Nanobody substitutions against ferrous iron transport protein A

The target is ferrous iron transport protein A from Flavobacteriales, possibly a single domain of it.

Target sequence: MNHTFEPKMDLQKTIAHLKIDESARISGYTSEEIPVKLYELGLLPGSEIILKKRLPFGGPICIQMTENDNLIALRKSEASSILIESI

Starting nanobody (VHH), numbered sequentially along the chain: QVQLVESGGGLVQAGGSLRLSCAASGSTSGIQRMGWYRQAPGKERELVAAILFGRIRAYADSVKGRFTISRDNAKNTVYLQMNSLKPEDTAVYYCNFALNPYNLDLDSPDNYWGKGTPVTVSS

Computed backbone of the complex, before any changes:
């Protein structure tokens, strides 16, 4: 298991990097500050999600919460702030 | 059991500052959300700021950049520093501690609430 620091490479995969129908688990955030919106939508460490839709021209990224099937539309900036890991 | 006592509210001019304090007594073992809700007359109670998992700070968009939540573990106290206050910040501010941050039901027994401290921001 490799957890050595790897500068230059973007080791921080975010929701914005997911492919359609790809699942992931939220591992954290790119900042220690987040909007209350993300918290109230249930986008917390341990939550599992699936990317469902990418609207064109930088439009919203739509994800589904696997626990309750809720669909959530995220701005690209919001999706880029949420760290994920492989399931 | 945890009992929460808020202080620091009052009347302030727009543009001014207040610092709210929430002193906890009793055991805070297992508390995973510490934060502030507010309720203006005729409105639903809304989350203003929280510390989640002891580390992540969440802010409502309406207060980001103006309000800062912080914690003093030695005194078992949570603070809300409120700068650049606006009349729309007028509300009763409630301290909230919760065992399960994943449970957003405010009426759940997982939650501990203070009695509230009123804040009035005059124009």
């Amino acid at each position: 298991m490799n957890h050595t620091f790897e500068p230059k490479m973007d080791l921080q995969k975010t929701i914005a990097h997911l492919k359609i129908d790809e699942s992931a688990r939220i591992s954290g955030y790119t900042s220690e500050e987040i909007p209350v919106k993300l918290y109230e939508l249930g986008l917390l460490p341990g939550s599992e999600i699936i990317l469902k839709k990418r609207l064109p021209f930088g439009g919203p990224i739509c994800i589904q919460m696997t626990e309750n099937d809720n669909l959530i539309a995220l701005r690209k900036s919001e999706a880029s702030s949420i760290l994920i890991e492989s399931i | 059991q945890v009992q929460l006592v808020e202080s620091g509210g009052g009347l302030v001019q727009a543009g001014g500052s207040l610092r709210l304090s929430c002193a906890a007594s009793g055991s805070t073992s297992g508390i995973q959300r510490m934060g502030w809700y507010r309720q203006a007359p005729g409105k639903e109670r809304e989350l203003v700021a929280a510390i989640l998992f002891g580390r992540i700070r969440a802010y409502a968009d309406s207060v980001k950049g103006r309000f800062t939540i912080s914690r003093d573990n030695a005194k078992n106290t949570v603070y809300l520093q409120m700068n650049s206050l606006k009349p729309e910040d007028t509300a009763v501010y409630y301290c909230n501690f919760a065992l399960n941050p994943y449970n957003l039901d405010l009426d759940s027994p997982d939650n501990y609430w203070g009695k509230g401290t009123p804040v009035t921001v005059s124009s």

All structures and effects described here are computed predictions, and none has been confirmed by experiment.

In round 1, binding with Leu52Arg in the binder's CDR2 is predicted to worsen sharply. Leu52 rests against Tyr39 in a helix of the target, whereas the arginine variant cannot be placed on the target with any confidence. A long, charged side chain probably suits this hydrophobic contact poorly, though there is no reliable structure to show how. The starting sequence remains the working design.

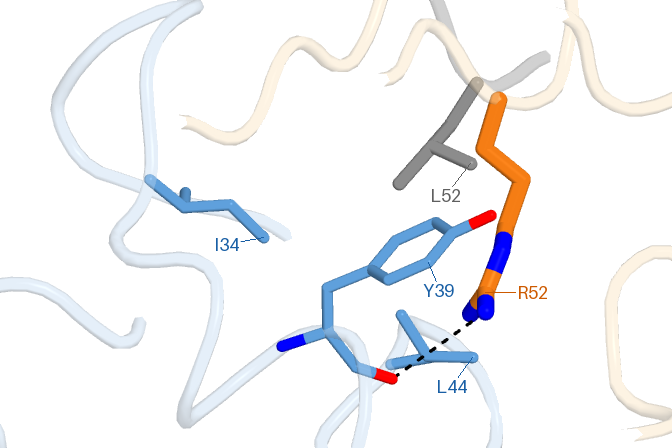
Leu52Arg, with the old side chain in gray, the new one in orange, and target Ile34, Tyr39 and Leu44 in blue. Each close-up shows one of several predicted models, with close polar atoms joined by dashes; the text goes by what most predictions agree on, which may be fewer bonds.

Round 2 combines Arg57Gly in CDR2 with Pro101Ser and Tyr102Arg in CDR3, and predicted engagement of the target wanes. Gly57 keeps the main-chain hydrogen bonds to target Glu32 and Ile34, and the Ser101 backbone still bonds to target Tyr39. Arg102, like the tyrosine, lies against target Leu44 and bonds to the backbone of target Pro45, and it adds a hydrogen bond to target Ser47. These contacts do not explain the loss, although glycine might loosen the paired backbone. The set is dropped.

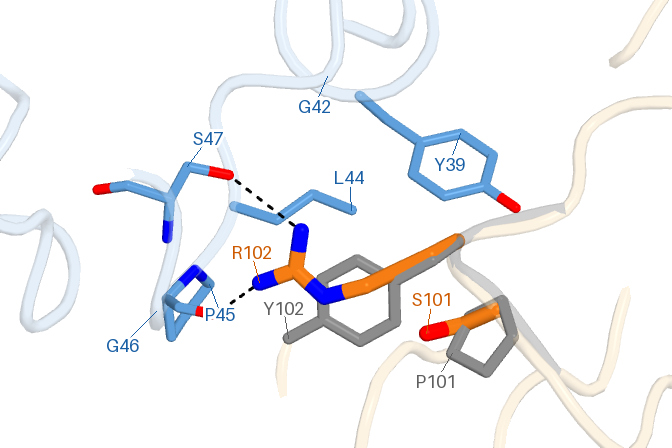
Tyr102Arg and Pro101Ser near target Tyr39, Leu44, Pro45 and Ser47.

The Arg55Asn variant of round 3 is predicted to bind about as tightly as the working design. In CDR2, Arg55 forms a salt bridge with target Glu32, which the shorter, neutral asparagine only grazes. Meanwhile, binder Phe53 settles against target Pro45. Either the salt bridge contributes little or the new packing offsets its loss. Arg55 stays.

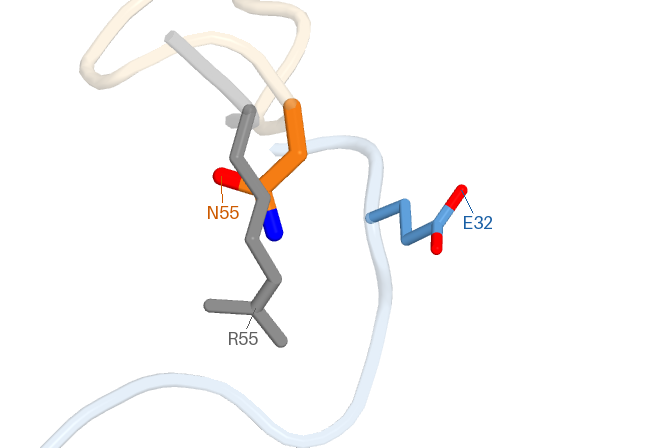
Arg55Asn beside target Glu32.

Applied in round 4, Phe53Thr is predicted to be highly detrimental to binding. This CDR2 phenylalanine only brushes target Pro45, and threonine makes no lasting contact with the target. So faint a contact hardly accounts for so large an effect. The ring may help shape CDR2 or shelter the nearby nonpolar surface, and it is retained.

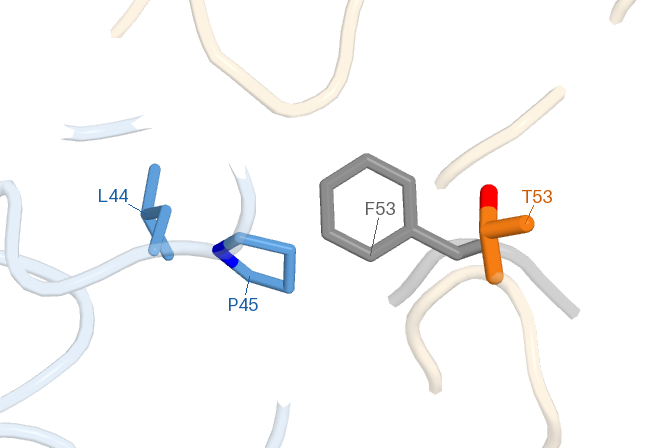
Phe53Thr with target Leu44 and Pro45.

In round 5, binding with Arg57Phe, Ala58Val and Pro101Phe is expected to worsen greatly. Phe57 and Phe101 preserve the backbone hydrogen bonds at their positions, and Phe57 adds packing against target Glu32 and Glu33. Ala58 in CDR2 sits against target Ile34 and Val36, and valine reaches target Tyr39 as well. Binder Lys64 also gains a salt bridge to target Glu33.

However, binder Tyr59 loses its main-chain bond to target Ile34, binder Leu47 leaves target Val36, and binder Ile56 leaves target Glu32. The added bulk may pry apart a close fit, but no single substitution can be blamed, and none is kept.

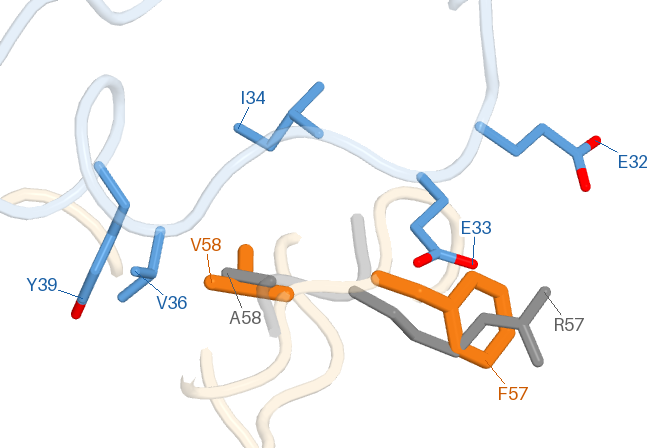
Arg57Phe and Ala58Val with target Glu32, Glu33, Ile34, Val36 and Tyr39.

Round 6 introduces Gln32Lys in CDR1 with Leu99Gly and Pro101Val in CDR3, and modelled engagement persists essentially unchanged. Binder positions 32 and 99 have no stable contact with the target before or after, which may explain their tolerance. Val101 keeps the backbone bond to target Tyr39 and also leans on that residue, while binder Arg55 gains packing against target Glu32. With no net benefit, the working design stays as it is.

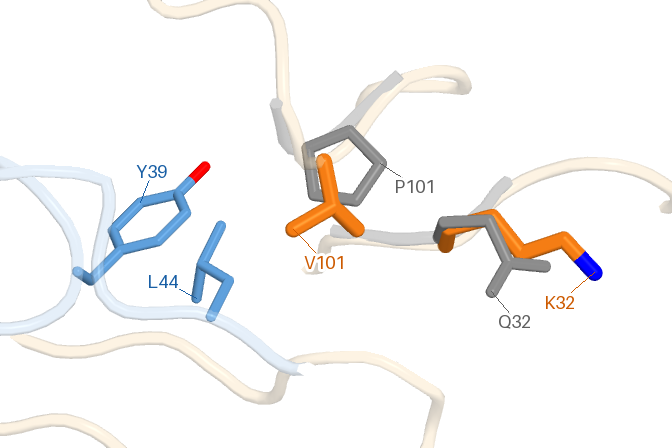
Pro101Val and Gln32Lys, shown with target Tyr39 and Leu44.

The Arg33Lys variant of round 7 is predicted to bind more tightly than the working design. At this CDR1 position, both arginine and lysine hydrogen-bond to target Tyr39 and lie against it. The visible gain is elsewhere, as binder Arg55 packs against target Glu32, but that also occurs in round 6 without benefit. Lysine's smaller charged tip may simply fit beside the tyrosine better than a broad guanidinium group does. Lys33 enters the working design.

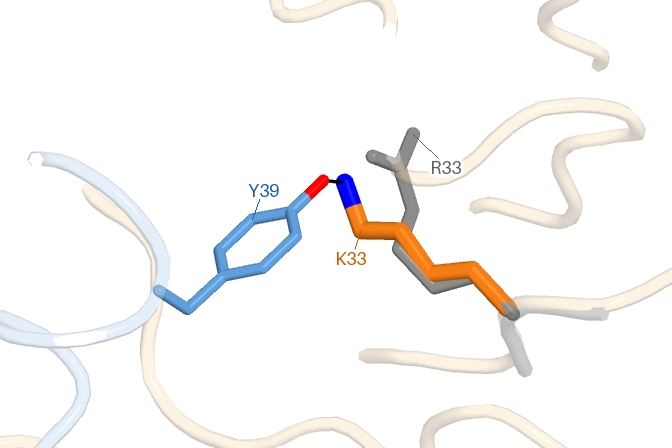
Arg33Lys next to target Tyr39.

Applied in round 8, Leu52Asp is predicted to be very harmful to binding. Aspartate trades leucine's packing against target Tyr39 for a hydrogen bond. That tyrosine in turn loses its hydrogen bond from binder Lys33 and its contact with Leu47 of the binder framework. Together with round 1, this suggests that the site needs nonpolar cover and accepts neither charge well. Leu52 is retained.

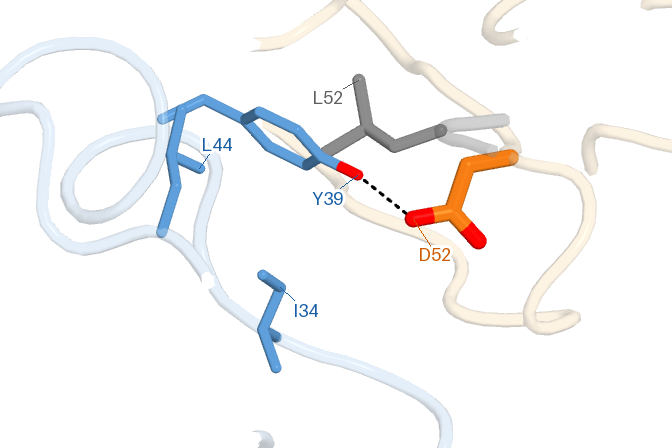
Leu52Asp among target Ile34, Tyr39 and Leu44.

In round 9, binding with Ile56Tyr in CDR2 and Tyr102His and Leu104Ile in CDR3 is predicted to improve. Tyr56 keeps isoleucine's contacts with target Tyr29 and Glu32 but gives up target Ile34. His102 does the same work as the tyrosine it replaces, resting on target Leu44 and bonding to the backbone of target Pro45. Ile104 loses leucine's contacts with target Tyr39 and Glu40, and binder Pro101 loses its backbone bond to target Tyr39.

In exchange, binder Phe53 now lies against target Leu44 and Pro45. Seating an aromatic ring on this nonpolar loop plausibly outweighs the losses, although the gain cannot be assigned to any one substitution. All three join Lys33 in the working design.

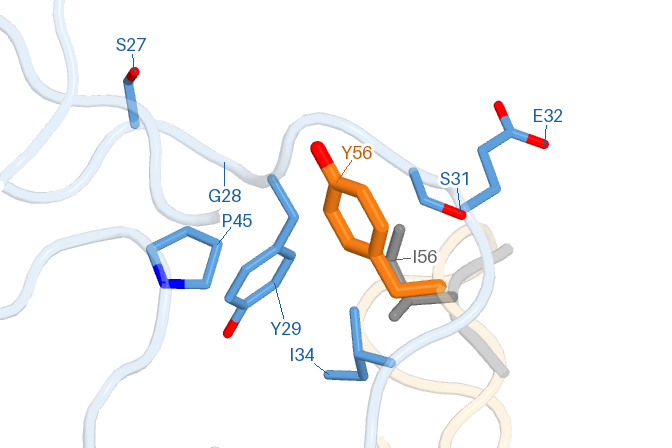
Ile56Tyr with target Tyr29, Glu32, Ile34 and Pro45.

In round 10, predicted engagement of the target by the Phe53Leu variant weakens. Leucine still meets target Pro45 but no longer reaches target Leu44, and the return of the backbone bond from binder Pro101 to target Tyr39 does not compensate. Hydrophobicity alone seems insufficient here, perhaps because a flat ring spans the loop better. Phe53 stays.

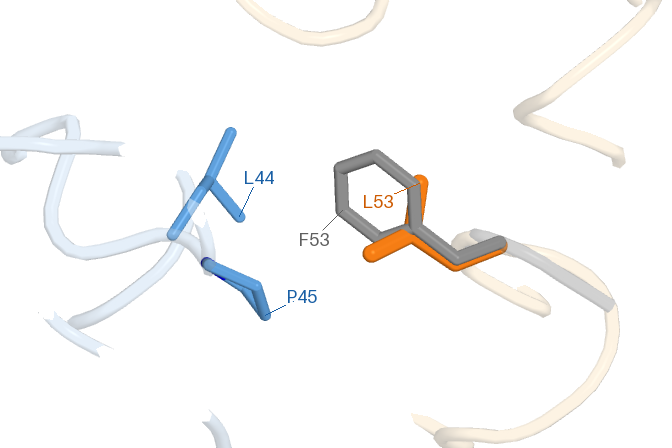
Phe53Leu beside target Leu44 and Pro45.

The Tyr56Glu variant of round 11 is expected to bind far less tightly than the working design. Glutamate keeps the contacts with target Tyr29 and Glu32 and adds target Ile34, but it puts a negative charge beside an acidic residue, which is probably unfavorable. The interface also rearranges: binder Phe53 leaves target Leu44 and Pro45, and binder Lys33 loses its hydrogen bond to target Tyr39. New contacts from binder Ala50 to target Tyr39, and from binder Leu52 and Pro101 to target Leu44, do not make up the difference. Tyr56 is kept.

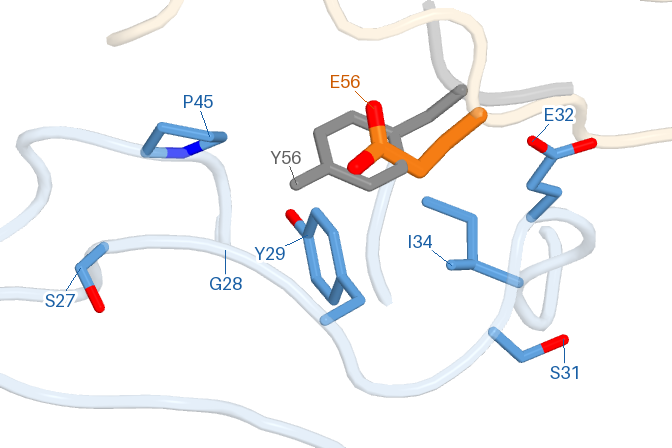
Tyr56Glu near target Tyr29, Glu32 and Ile34.

Applied together in round 12, Leu52Tyr, Phe53Tyr and Arg55His are predicted to be strongly detrimental to binding. The original CDR2 residues contact target Tyr39, the target's Leu44–Pro45 loop and target Glu32, respectively. The variant has no dependable modelled position on the target, so its contacts cannot be read. Crowding at binder position 52 is one possibility, given that position's earlier sensitivity, but the effects cannot be separated. None is carried forward.

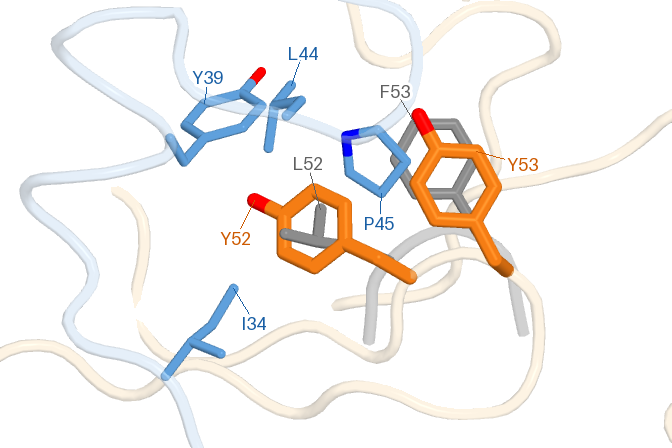
Leu52Tyr and Phe53Tyr with target Ile34, Tyr39, Leu44 and Pro45.

In round 13, binding with Tyr59Met in CDR2 is predicted to hold. Methionine reproduces tyrosine's packing against target Glu33 and its main-chain hydrogen bonds to target Ile34 and Val36. The position appears to work mostly through its backbone, making the aromatic ring dispensable. The working design keeps Tyr59.

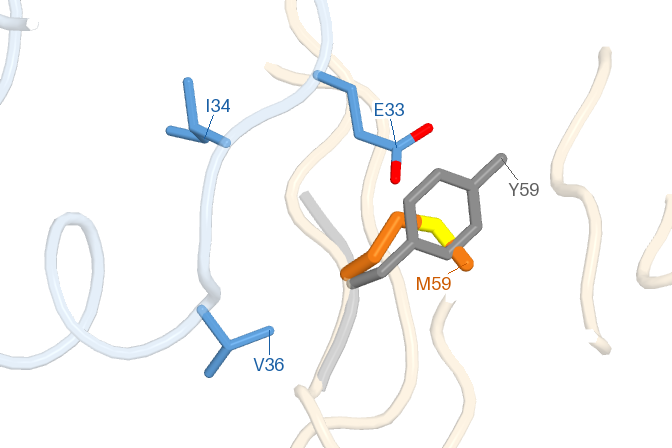
Tyr59Met alongside target Glu33, Ile34 and Val36.

In round 14, modelled engagement by the Pro101Val variant stays about level. Proline now only skims target Tyr39 and Leu44, whereas valine packs against both, and binder Tyr56 gains contact with target Ile34. Against this, binder Leu47 loses target Val36, binder Phe53 loses target Leu44, and binder Tyr59 loses its main-chain bond to target Ile34. The gains and losses seem to cancel, and Pro101 remains.

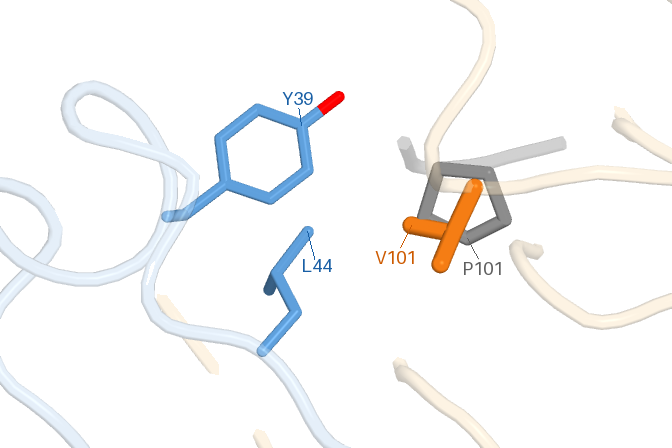
Pro101Val with target Tyr39 and Leu44.

The Ala58His variant of round 15 is predicted to bind much less tightly than the working design. Alanine's methyl group tucks against target Ile34 and Val36, while the larger histidine contacts target Val36 and Tyr39. Binder Leu52 and Tyr56 pick up target Ile34, but packing is lost between binder Lys33 and target Tyr39, binder Leu47 and target Val36, and binder Phe53 and target Leu44. Both neighbors of Ala58 pair with the target's backbone, so there is probably little room here for a polar ring. Alanine stays.

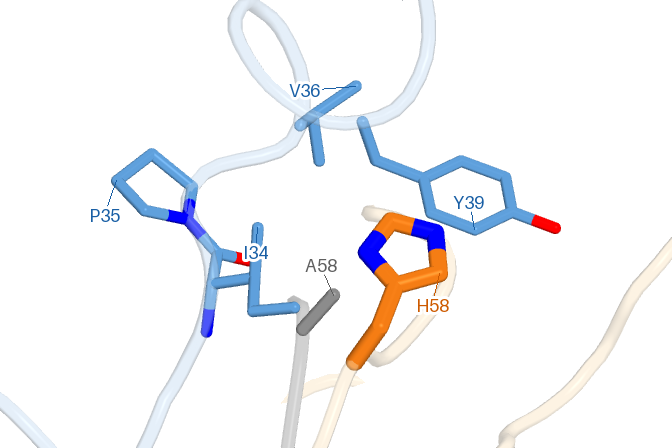
Ala58His among target Ile34, Pro35, Val36 and Tyr39.

Applied in round 16, Tyr56Ile, Ala58Leu and His102Tyr are predicted to be severely detrimental to binding. Ile56 keeps target Tyr29 and exchanges target Glu32 for Ile34, Tyr102 matches histidine's contacts, and Leu58 adds target Tyr39 to those of alanine. Binder Lys33 loses its hydrogen bond to that tyrosine, and binder Phe53 comes off target Leu44 and Pro45. The result fits a size limit at position 58, even for nonpolar residues, but the two reversions may also contribute. The set is discarded.

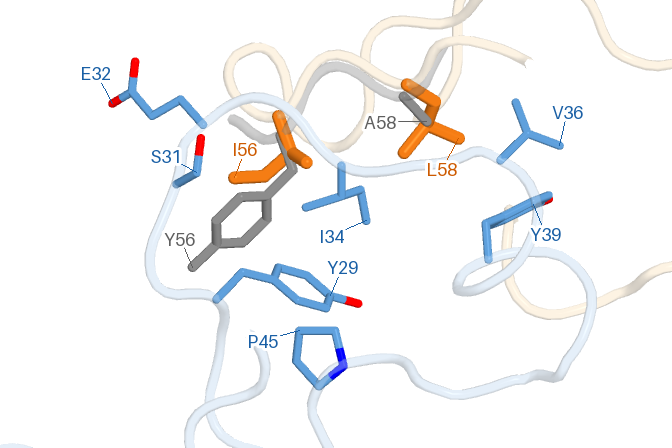
Tyr56Ile and Ala58Leu with target Tyr29, Glu32, Ile34, Val36 and Tyr39.

Round 17 brings Phe53Trp, Arg57Gly and Tyr59Ile into CDR2, and computed engagement declines. Tryptophan still covers target Leu44 and Pro45, Gly57 and Ile59 maintain the main-chain pairing, and Ile59 still touches target Glu33. Binder Ala60 even gains contact with target Val36, and binder Pro101 regains its bond to target Tyr39, so the contacts leave the decline unexplained. Arg57Gly is shared with round 2, hinting at a cost of backbone flexibility, but it is not tested alone. The working design is unchanged.

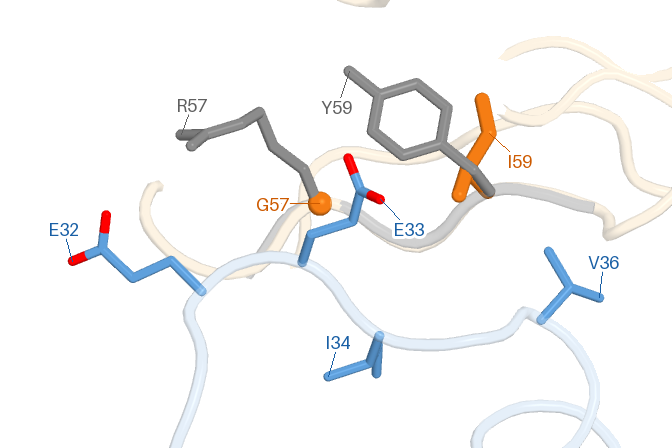
Tyr59Ile and Arg57Gly along target Glu32, Glu33, Ile34 and Val36.

In round 18, the variant with Lys33Arg, Pro101Val and His102Tyr is predicted to bind far less tightly than the working design. Arg33 and Tyr102 make the same contacts as the residues they replace, Val101 packs against target Tyr39 and bonds to it through the backbone, and binder Phe53 loses target Leu44. These small shifts explain little of so large a drop. Undoing round 7 probably contributes, while Pro101Val alone is neutral in round 14, though the substitutions may interact. None is adopted.

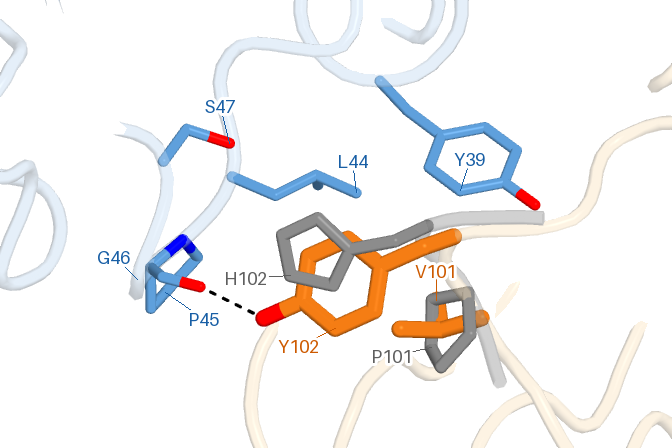
His102Tyr and Pro101Val near target Tyr39, Leu44, Pro45 and Ser47.

The best design overall is the working design from round 9, carrying Arg33Lys, Ile56Tyr, Tyr102His and Leu104Ile. It is predicted to bind better than the starting nanobody, and its interface is modelled with confidence.

Final sequence: QVQLVESGGGLVQAGGSLRLSCAASGSTSGIQKMGWYRQAPGKERELVAAILFGRYRAYADSVKGRFTISRDNAKNTVYLQMNSLKPEDTAVYYCNFALNPHNIDLDSPDNYWGKGTPVTVSS

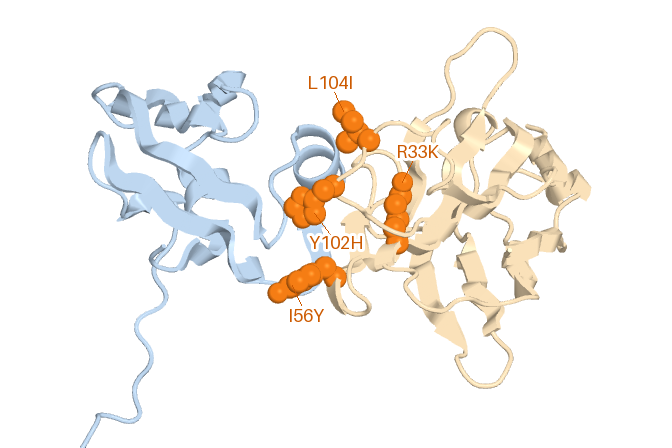
The final complex, with the target in pale blue, the binder in pale orange and the side chains that differ from the start as orange spheres.

Against this target, the predictions favor a binder whose CDR2 backbone, at positions 57 and 59, pairs with target Glu32, Ile34 and Val36, with a small alanine at position 58 in between. Position 59 accepts tyrosine or methionine. Around target Tyr39, they favor nonpolar packing from binder Leu47 and Leu52, with lysine preferred over arginine as the hydrogen-bond partner at position 33. The target's Leu44–Pro45 loop is best served by binder Phe53, accompanied by His102, while binder Tyr56 lies against target Tyr29 and Glu32. Tyr56, His102 and Ile104 are supported as a group, and positions 55 and 101 tolerate asparagine and valine, respectively.

The predictions argue against charge at binder position 52, smaller nonaromatic residues at 53, glutamate at 56, added bulk at 58 and, less certainly, glycine at 57. They give little reward to extra contacts that come at the expense of the backbone pairing, the fit around target Tyr39 or the seating of binder Phe53.